# Residue replacements in an antibody Fv against a DUF4864 protein

The target was a DUF4864 domain-containing protein from Alphaproteobacteria.

Target sequence: MRSIILSLTLMLGLAAPLRADEDAQAVITAQIEAFLAQDVTRAYDYASPFIQQKFGSPEQFGAMVREGYPMVWRPSDVTFLEMREIAGRLWQGVRVVDTAGAGWIVDYEMIETPEGWRINGVTVRPAPDASV

Starting Fv, numbered sequentially along each chain: VH: EVQLVQSGAEVKKPGSSVKVSCKASGYTFKRYIISWVRQAPGQGLEWMGEIIVLSGRTYYAQKFQGRVTITADESTSTAYMELSSLRSEDTAVYYCARSERFSFEHLEYWGQGTLVTVSS VL: NFMLTQPHSVSESPGKTVTISCTRSSGSITRNAVQWYQQRPGSAPTTVIYRDTERPSGVPDRFSGSIDSSSNSASLTISGLKTEDEADYYCQSVDASAYELVFGGGTKLTVL

This is the structural model for those sequences.
Amino acid sequence: MRSIILSLTLMLGLAAPLRADEDAQAVITAQIEAFLAQDVTRAYDYASPFIQQKFGSPEQFGAMVREGYPMVWRPSDVTFLEMREIAGRLWQGVRVVDTAGAGWIVDYEMIETPEGWRINGVTVRPAPDASV
Amino acid sequence: EVQLVQSGAEVKKPGSSVKVSCKASGYTFKRYIISWVRQAPGQGLEWMGEIIVLSGRTYYAQKFQGRVTITADESTSTAYMELSSLRSEDTAVYYCARSERFSFEHLEYWGQGTLVTVSS
Amino acid sequence: NFMLTQPHSVSESPGKTVTISCTRSSGSITRNAVQWYQQRPGSAPTTVIYRDTERPSGVPDRFSGSIDSSSNSASLTISGLKTEDEADYYCQSVDASAYELVFGGGTKLTVL
Repeated sequence: MRSIILSLTLMLGLAAPLRADEDAQAVITAQIEAFLAQDVTRAYDYASPFIQQKFGSPEQFGAMVREGYPMVWRPSDVTFLEMREIAGRLWQGVRVVDTAGAGWIVDYEMIETPEGWRINGVTVRPAPDASV
Repeated sequence: EVQLVQSGAEVKKPGSSVKVSCKASGYTFKRYIISWVRQAPGQGLEWMGEIIVLSGRTYYAQKFQGRVTITADESTSTAYMELSSLRSEDTAVYYCARSERFSFEHLEYWGQGTLVTVSS
Repeated sequence: NFMLTQPHSVSESPGKTVTISCTRSSGSITRNAVQWYQQRPGSAPTTVIYRDTERPSGVPDRFSGSIDSSSNSASLTISGLKTEDEADYYCQSVDASAYELVFGGGTKLTVL
């Protein structure tokens, strides 16, 4: 009986909620999938309320990504890097390859809202020495 | 290198308007946001508004709503800020500054500033 | 709308450490990223910290930013003070509901 209780405690520990980094990574993955599906309405839904209000519509948001962030618009290779938590916001680095074959590091700022994690901003820098 | 070069100092009468220019170079102008920030002598920084260059969409601080107009000319890579119905308290240095579309809370590059003096 | 409140001035000796506070009057300081700008007399501001804790290229690691949710404040810490650090310092954040960038009142740092 005591051994069964210990086993149940271990199984309950394994059923613990997902970590915040896994939930935030799932949101980033879902937005990338939306862009690859050309579903800018769905991609827009993963943006934070602040980003949504700034651009005003899925169409404007999609145009801003397509014109300025082709490595986010059509990534061909996606690798999650280190995640950092700063002041209750998650900061997720992502290595991607654009349609021209160039490597990039995309740094996603993630915030938690009542509806879940949302993308509150991105910055982009060239990946170090992607050609080697 | 990214540069924002502003027009020269101006002296204005109360009730007139001023239009300050900000010429950008070293980057693709339409891909960024231009903000305008002012600083009265001996005072702090005050955000006036911004333009999303690609779309022409503008946002103005409530304090300046109705008096400020921000525009951009993609063909000359130049942003403009016009402030109307000038008063003596509008005497300030006016800065333009650039931010990225999805990191727009950070004013990354600044112009040299333009002194506007409003005196009777 | 919210305000960002900074001390009017701070001073400290070369080689020492100073901390400049930036307190948000309403809503959580963690809601929006905080930037810090340095402004020397007669010059445009330049960034020393963005997104709460990040340093732009060329900013020495003796500049650091932090957030304290319990006091609803951001802080800029400058260690190993140099005379060249003497400047005005501004914190800045975003009021997302009003669509405005908000600056603190500024802090004059004197290095004695």

All structures and binding changes were predicted computationally rather than measured.

## VH F102D

The first design replaced F with D at VH position 102, in CDR-H3. The phenylalanine lay against target I51, F55, F61, M64, V65, Y69 and V122, and shared a backbone hydrogen bond with V122. The prediction was that binding fell sharply, and the starting Fv remained the parent sequence. The variant could not be placed reliably, probably because a charged carboxylate suited this hydrophobic pocket poorly.

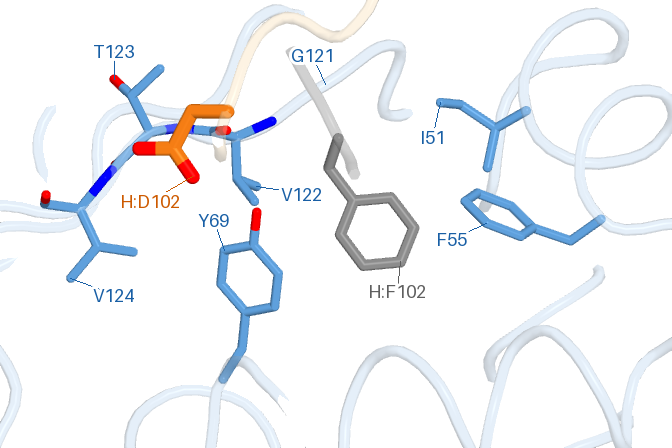
VH F102D overlaid on the parent pose, with the old side chain gray, the new one orange, and target residues including I51, F55 and Y69 blue. Here and below, any dashes link polar atoms that lie close in one sampled model; the discussion ignores those that don't recur across predictions.

## VH S103G

S was changed to G at VH position 103, where serine had only grazed target V122 and T123. This replacement was expected to make binding far tighter, and it entered the parent sequence. Glycine lightly touched target F50, I51, K54, N120 and G121. VH L54, S55 and F104 gained packing against target A63, Q60 and T123, respectively, although some contacts with M64 and V122 disappeared. Glycine's small size and backbone freedom may have let the loop settle more favorably.

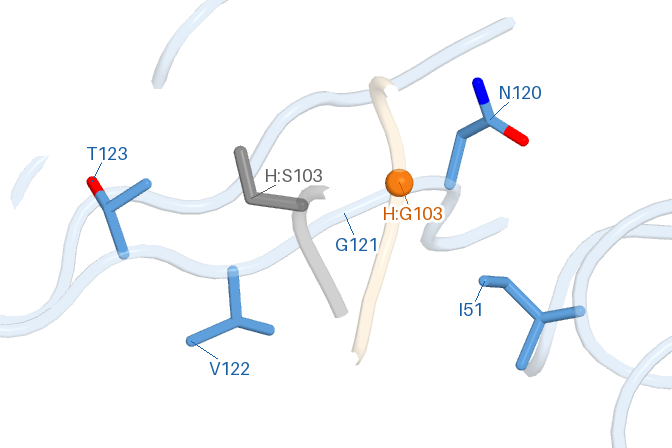
VH S103G beside target I51, N120, G121, V122 and T123.

## VH I52Q

The replacement of I with Q at VH position 52, in CDR-H2, altered a residue resting on target K54 and F55. In the model this looked like a step backward, and it was dropped. Glutamine kept both contacts and hydrogen-bonded to the K54 backbone, but VH L54 lost its packing against target A63 and M64. A polar amide may have fitted less well beside the target's F55 ring.

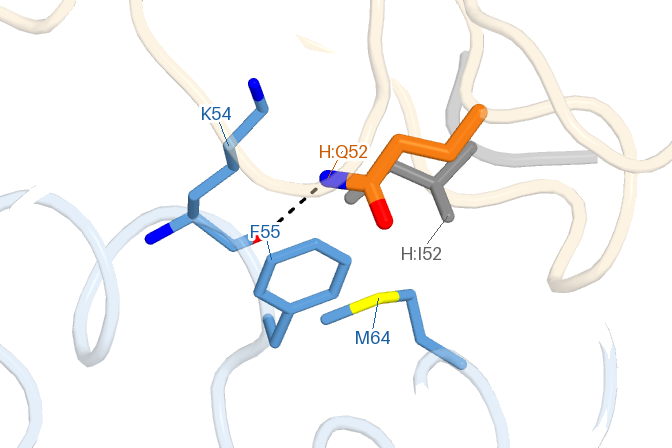
VH I52Q beside target K54, F55 and M64.

## VH R57Y

R became Y at VH position 57, where arginine had hydrogen-bonded to the backbone of target Q53 and K54 and leaned on F55. The predicted hold on the target was far looser, so arginine stayed. No trustworthy pose emerged, but tyrosine plausibly lacked the reach and hydrogen-bond donors to engage that backbone.

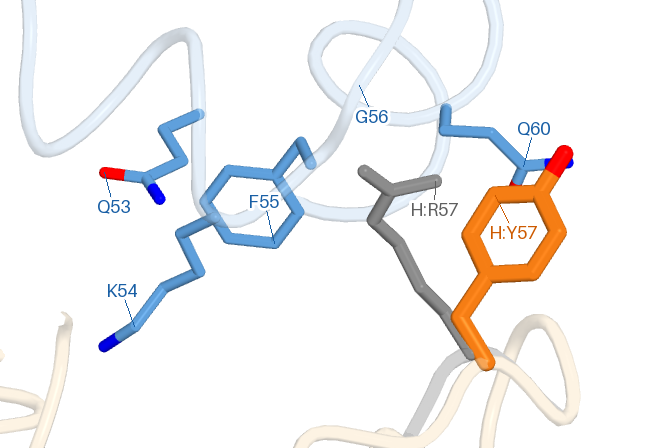
VH R57Y overlaid on the parent pose near target Q53, K54 and F55.

## VL D52Q

D was exchanged for Q at VL position 52, in CDR-L2, where aspartate had formed a salt bridge with target R89. Computed binding went down steeply, and the parent sequence stood. Glutamine rested against target A87 and formed no salt bridge. A new hydrogen bond from the VL R31 backbone to target R89 apparently could not replace the charge pairing.

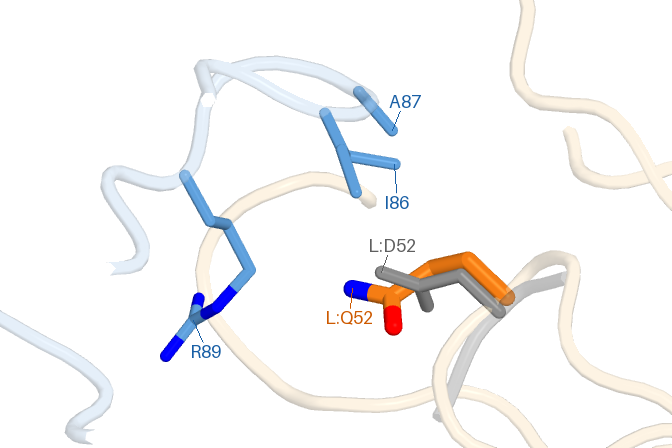
VL D52Q with target I86, A87 and R89.

## VL A33Q

This design changed A to Q at VL position 33, a CDR-L1 site in marginal contact with target R89. Adding the replacement was expected to weaken binding greatly, and it was not kept. Glutamine packed against and hydrogen-bonded to target E109, while VH R57 and Y59 lost contacts around target K54 and F55. The larger side chain may have shifted the Fv at the expense of CDR-H2.

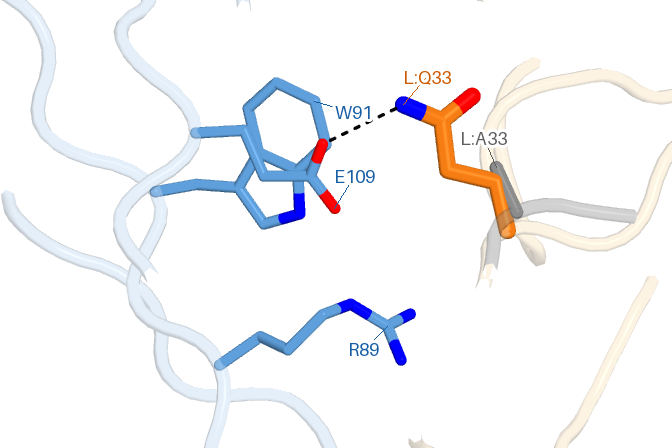
VL A33Q with target R89, W91 and E109.

## VH R101Y

R was replaced by Y at VH position 101. Arginine had packed against target M64 and Y69, hydrogen-bonding to Y69 and, through its own backbone, to K54. The modelled variant looked about equal to the parent sequence, which was retained. Tyrosine preserved the packing and backbone bond, lost the Y69 hydrogen bond and reached target F55. Arginine's charge therefore seemed dispensable here.

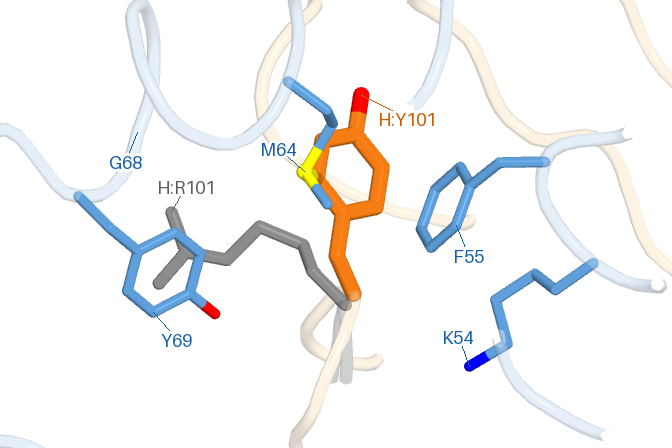
VH R101Y among target K54, F55, M64 and Y69.

## VH F102V

F was changed to V at VH position 102, whose ring lay among target I51, F55, F61, M64, V65 and Y69. The predicted effect was a looser hold, and phenylalanine stayed. Valine still touched target I51, F55 and Y69, and its backbone bonded to Y69 and V122, but it missed F61, M64 and V65. Together with the aspartate result, this suggested that the pocket favored both hydrophobicity and bulk.

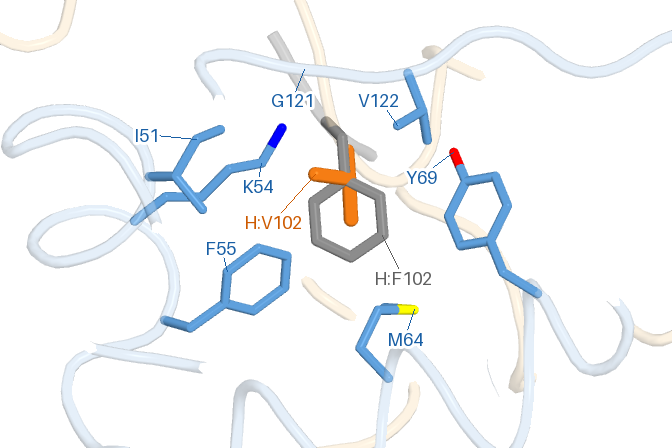
VH F102V among target I51, F55, M64, Y69 and V122.

## VH S99G

S became G at VH position 99, a CDR-H3 residue with no persistent target contact. Binding was predicted to drop sharply, and the design was set aside. Glycine made no stable contact either, and the mixed changes elsewhere did not explain the result. Serine may have supported the loop's shape.

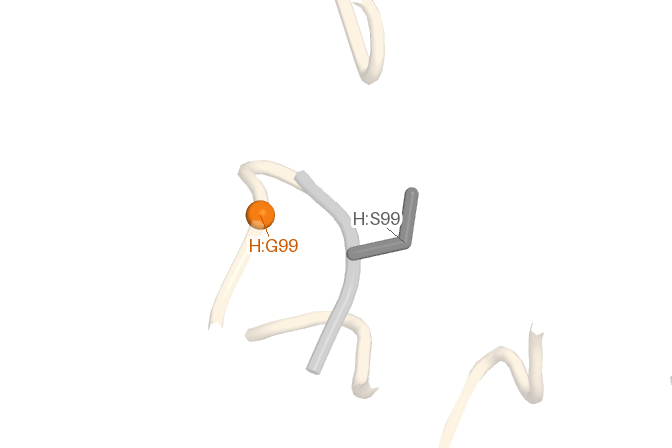
VH S99G, with no target residue near enough to be drawn.

## VL D52E

The replacement of D with E at VL position 52 lengthened the side chain paired with target R89. It was expected to make binding weaker and was not carried forward. Glutamate kept the salt bridge, and the penalty was milder than with glutamine. Charge thus appeared to matter, with the shorter aspartate probably offering better geometry.

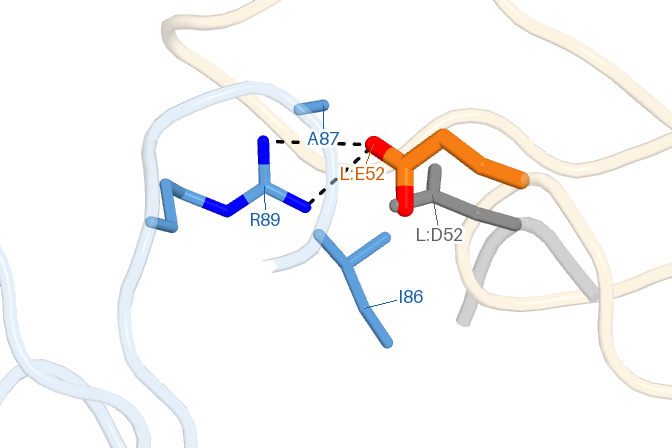
VL D52E with target I86, A87 and R89.

## VH K30T

K was changed to T at VH position 30, in CDR-H1, where lysine had formed a salt bridge with target E67. The prediction looked essentially neutral, leaving the parent sequence in place. Threonine only brushed target E67, but VH R101 acquired a salt bridge to it, perhaps compensating.

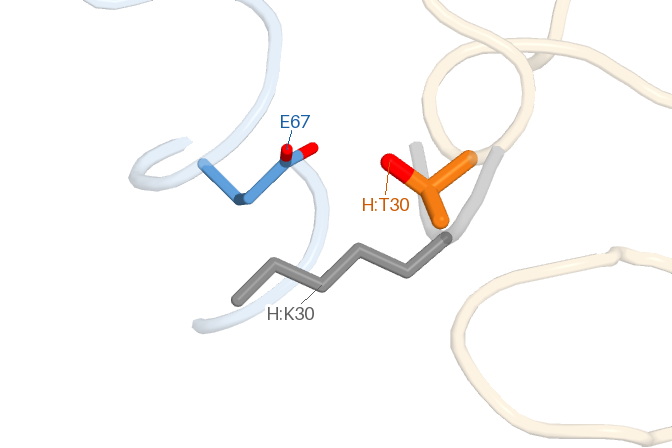
VH K30T beside target E67.

## VH R31L

R was replaced by L at VH position 31. Arginine had engaged target E67 through packing, a salt bridge and a hydrogen bond to its backbone. The computed hold became tighter, and the replacement joined VH G103 in the parent sequence. Leucine kept only the packing, so the contacts alone did not explain the gain. Possibly it cost less to desolvate, while VH K30 already supplied a partner for the target's charge.

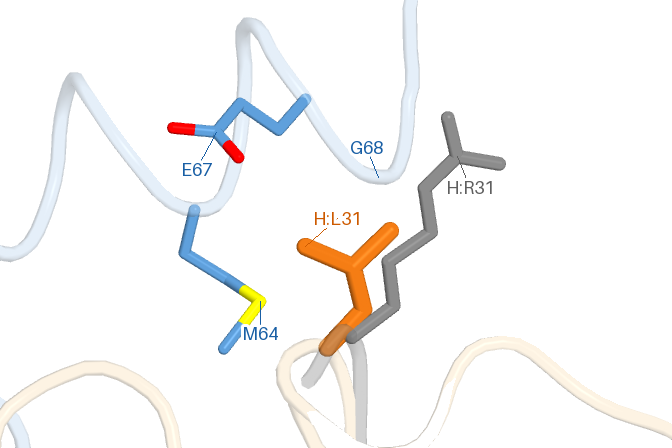
VH R31L beside target M64, E67 and G68.

## VH R101P

R became P at VH position 101, where arginine still contacted target K54, M64 and Y69. Predicted binding went up, and this design became the parent sequence. Proline kept the backbone bond to target K54 and the packing on M64 and Y69, while VH F102 regained its backbone pairing with target V122. Since tyrosine had also restored that pairing without a net gain, the benefit more likely came from proline restraining the loop.

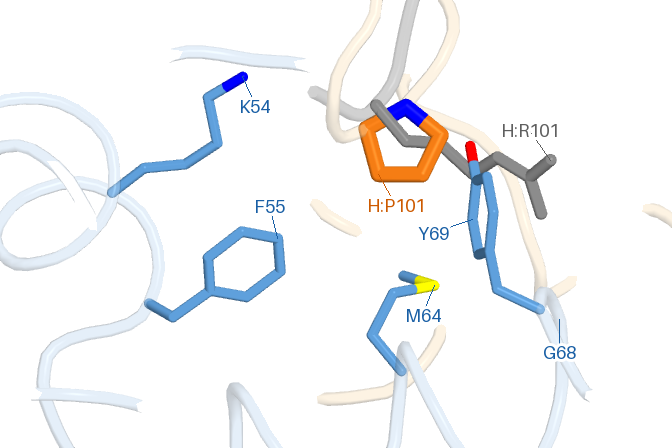
VH R101P among target K54, F55, M64 and Y69.

## VH F104N

F was exchanged for N at VH position 104, where the ring had rested on target W91 and T123. This replacement was expected to make little difference to binding, and phenylalanine was retained. Asparagine instead hydrogen-bonded to target E109, which may have offset the lost packing.

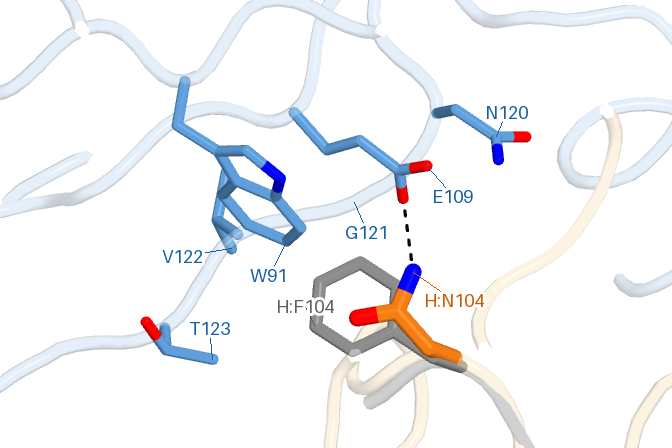
VH F104N near target W91, E109 and T123.

## The resulting Fv and the target's preferences

The best design combined VH R31L, R101P and S103G, and its predicted binding was far better than that of the starting Fv.

Final sequence: VH: EVQLVQSGAEVKKPGSSVKVSCKASGYTFKLYIISWVRQAPGQGLEWMGEIIVLSGRTYYAQKFQGRVTITADESTSTAYMELSSLRSEDTAVYYCARSEPFGFEHLEYWGQGTLVTVSS VL: NFMLTQPHSVSESPGKTVTISCTRSSGSITRNAVQWYQQRPGSAPTTVIYRDTERPSGVPDRFSGSIDSSSNSASLTISGLKTEDEADYYCQSVDASAYELVFGGGTKLTVL

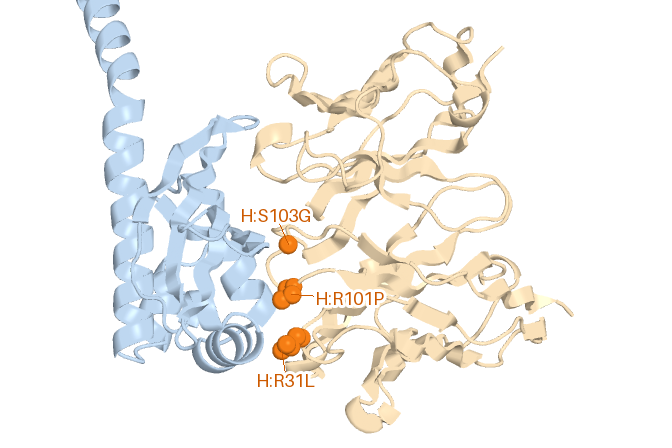
The final complex, with the target pale blue, the Fv pale orange and side chains differing from the start as orange spheres.

The predictions favored an interface carried by a large hydrophobic ring at VH 102, in the target pocket lined by I51, F55, F61, M64, V65 and Y69. They also favored arginine at VH 57 against the backbone around target K54, a nonpolar residue at VH 52, and a short acid at VL 52 facing target R89. Proline at VH 101 and glycine at VH 103 were the preferred neighbors of the ring, and leucine at VH 31 was preferred to arginine beside target E67. VH 30 tolerated threonine, and VH 104 tolerated asparagine.

The predictions disfavored an acidic or smaller residue at VH 102, tyrosine at VH 57, glycine at VH 99, and a neutral or longer side chain at VL 52. They also disfavored glutamine at VH 52 and VL 33, where a new hydrogen bond came with lost contacts elsewhere.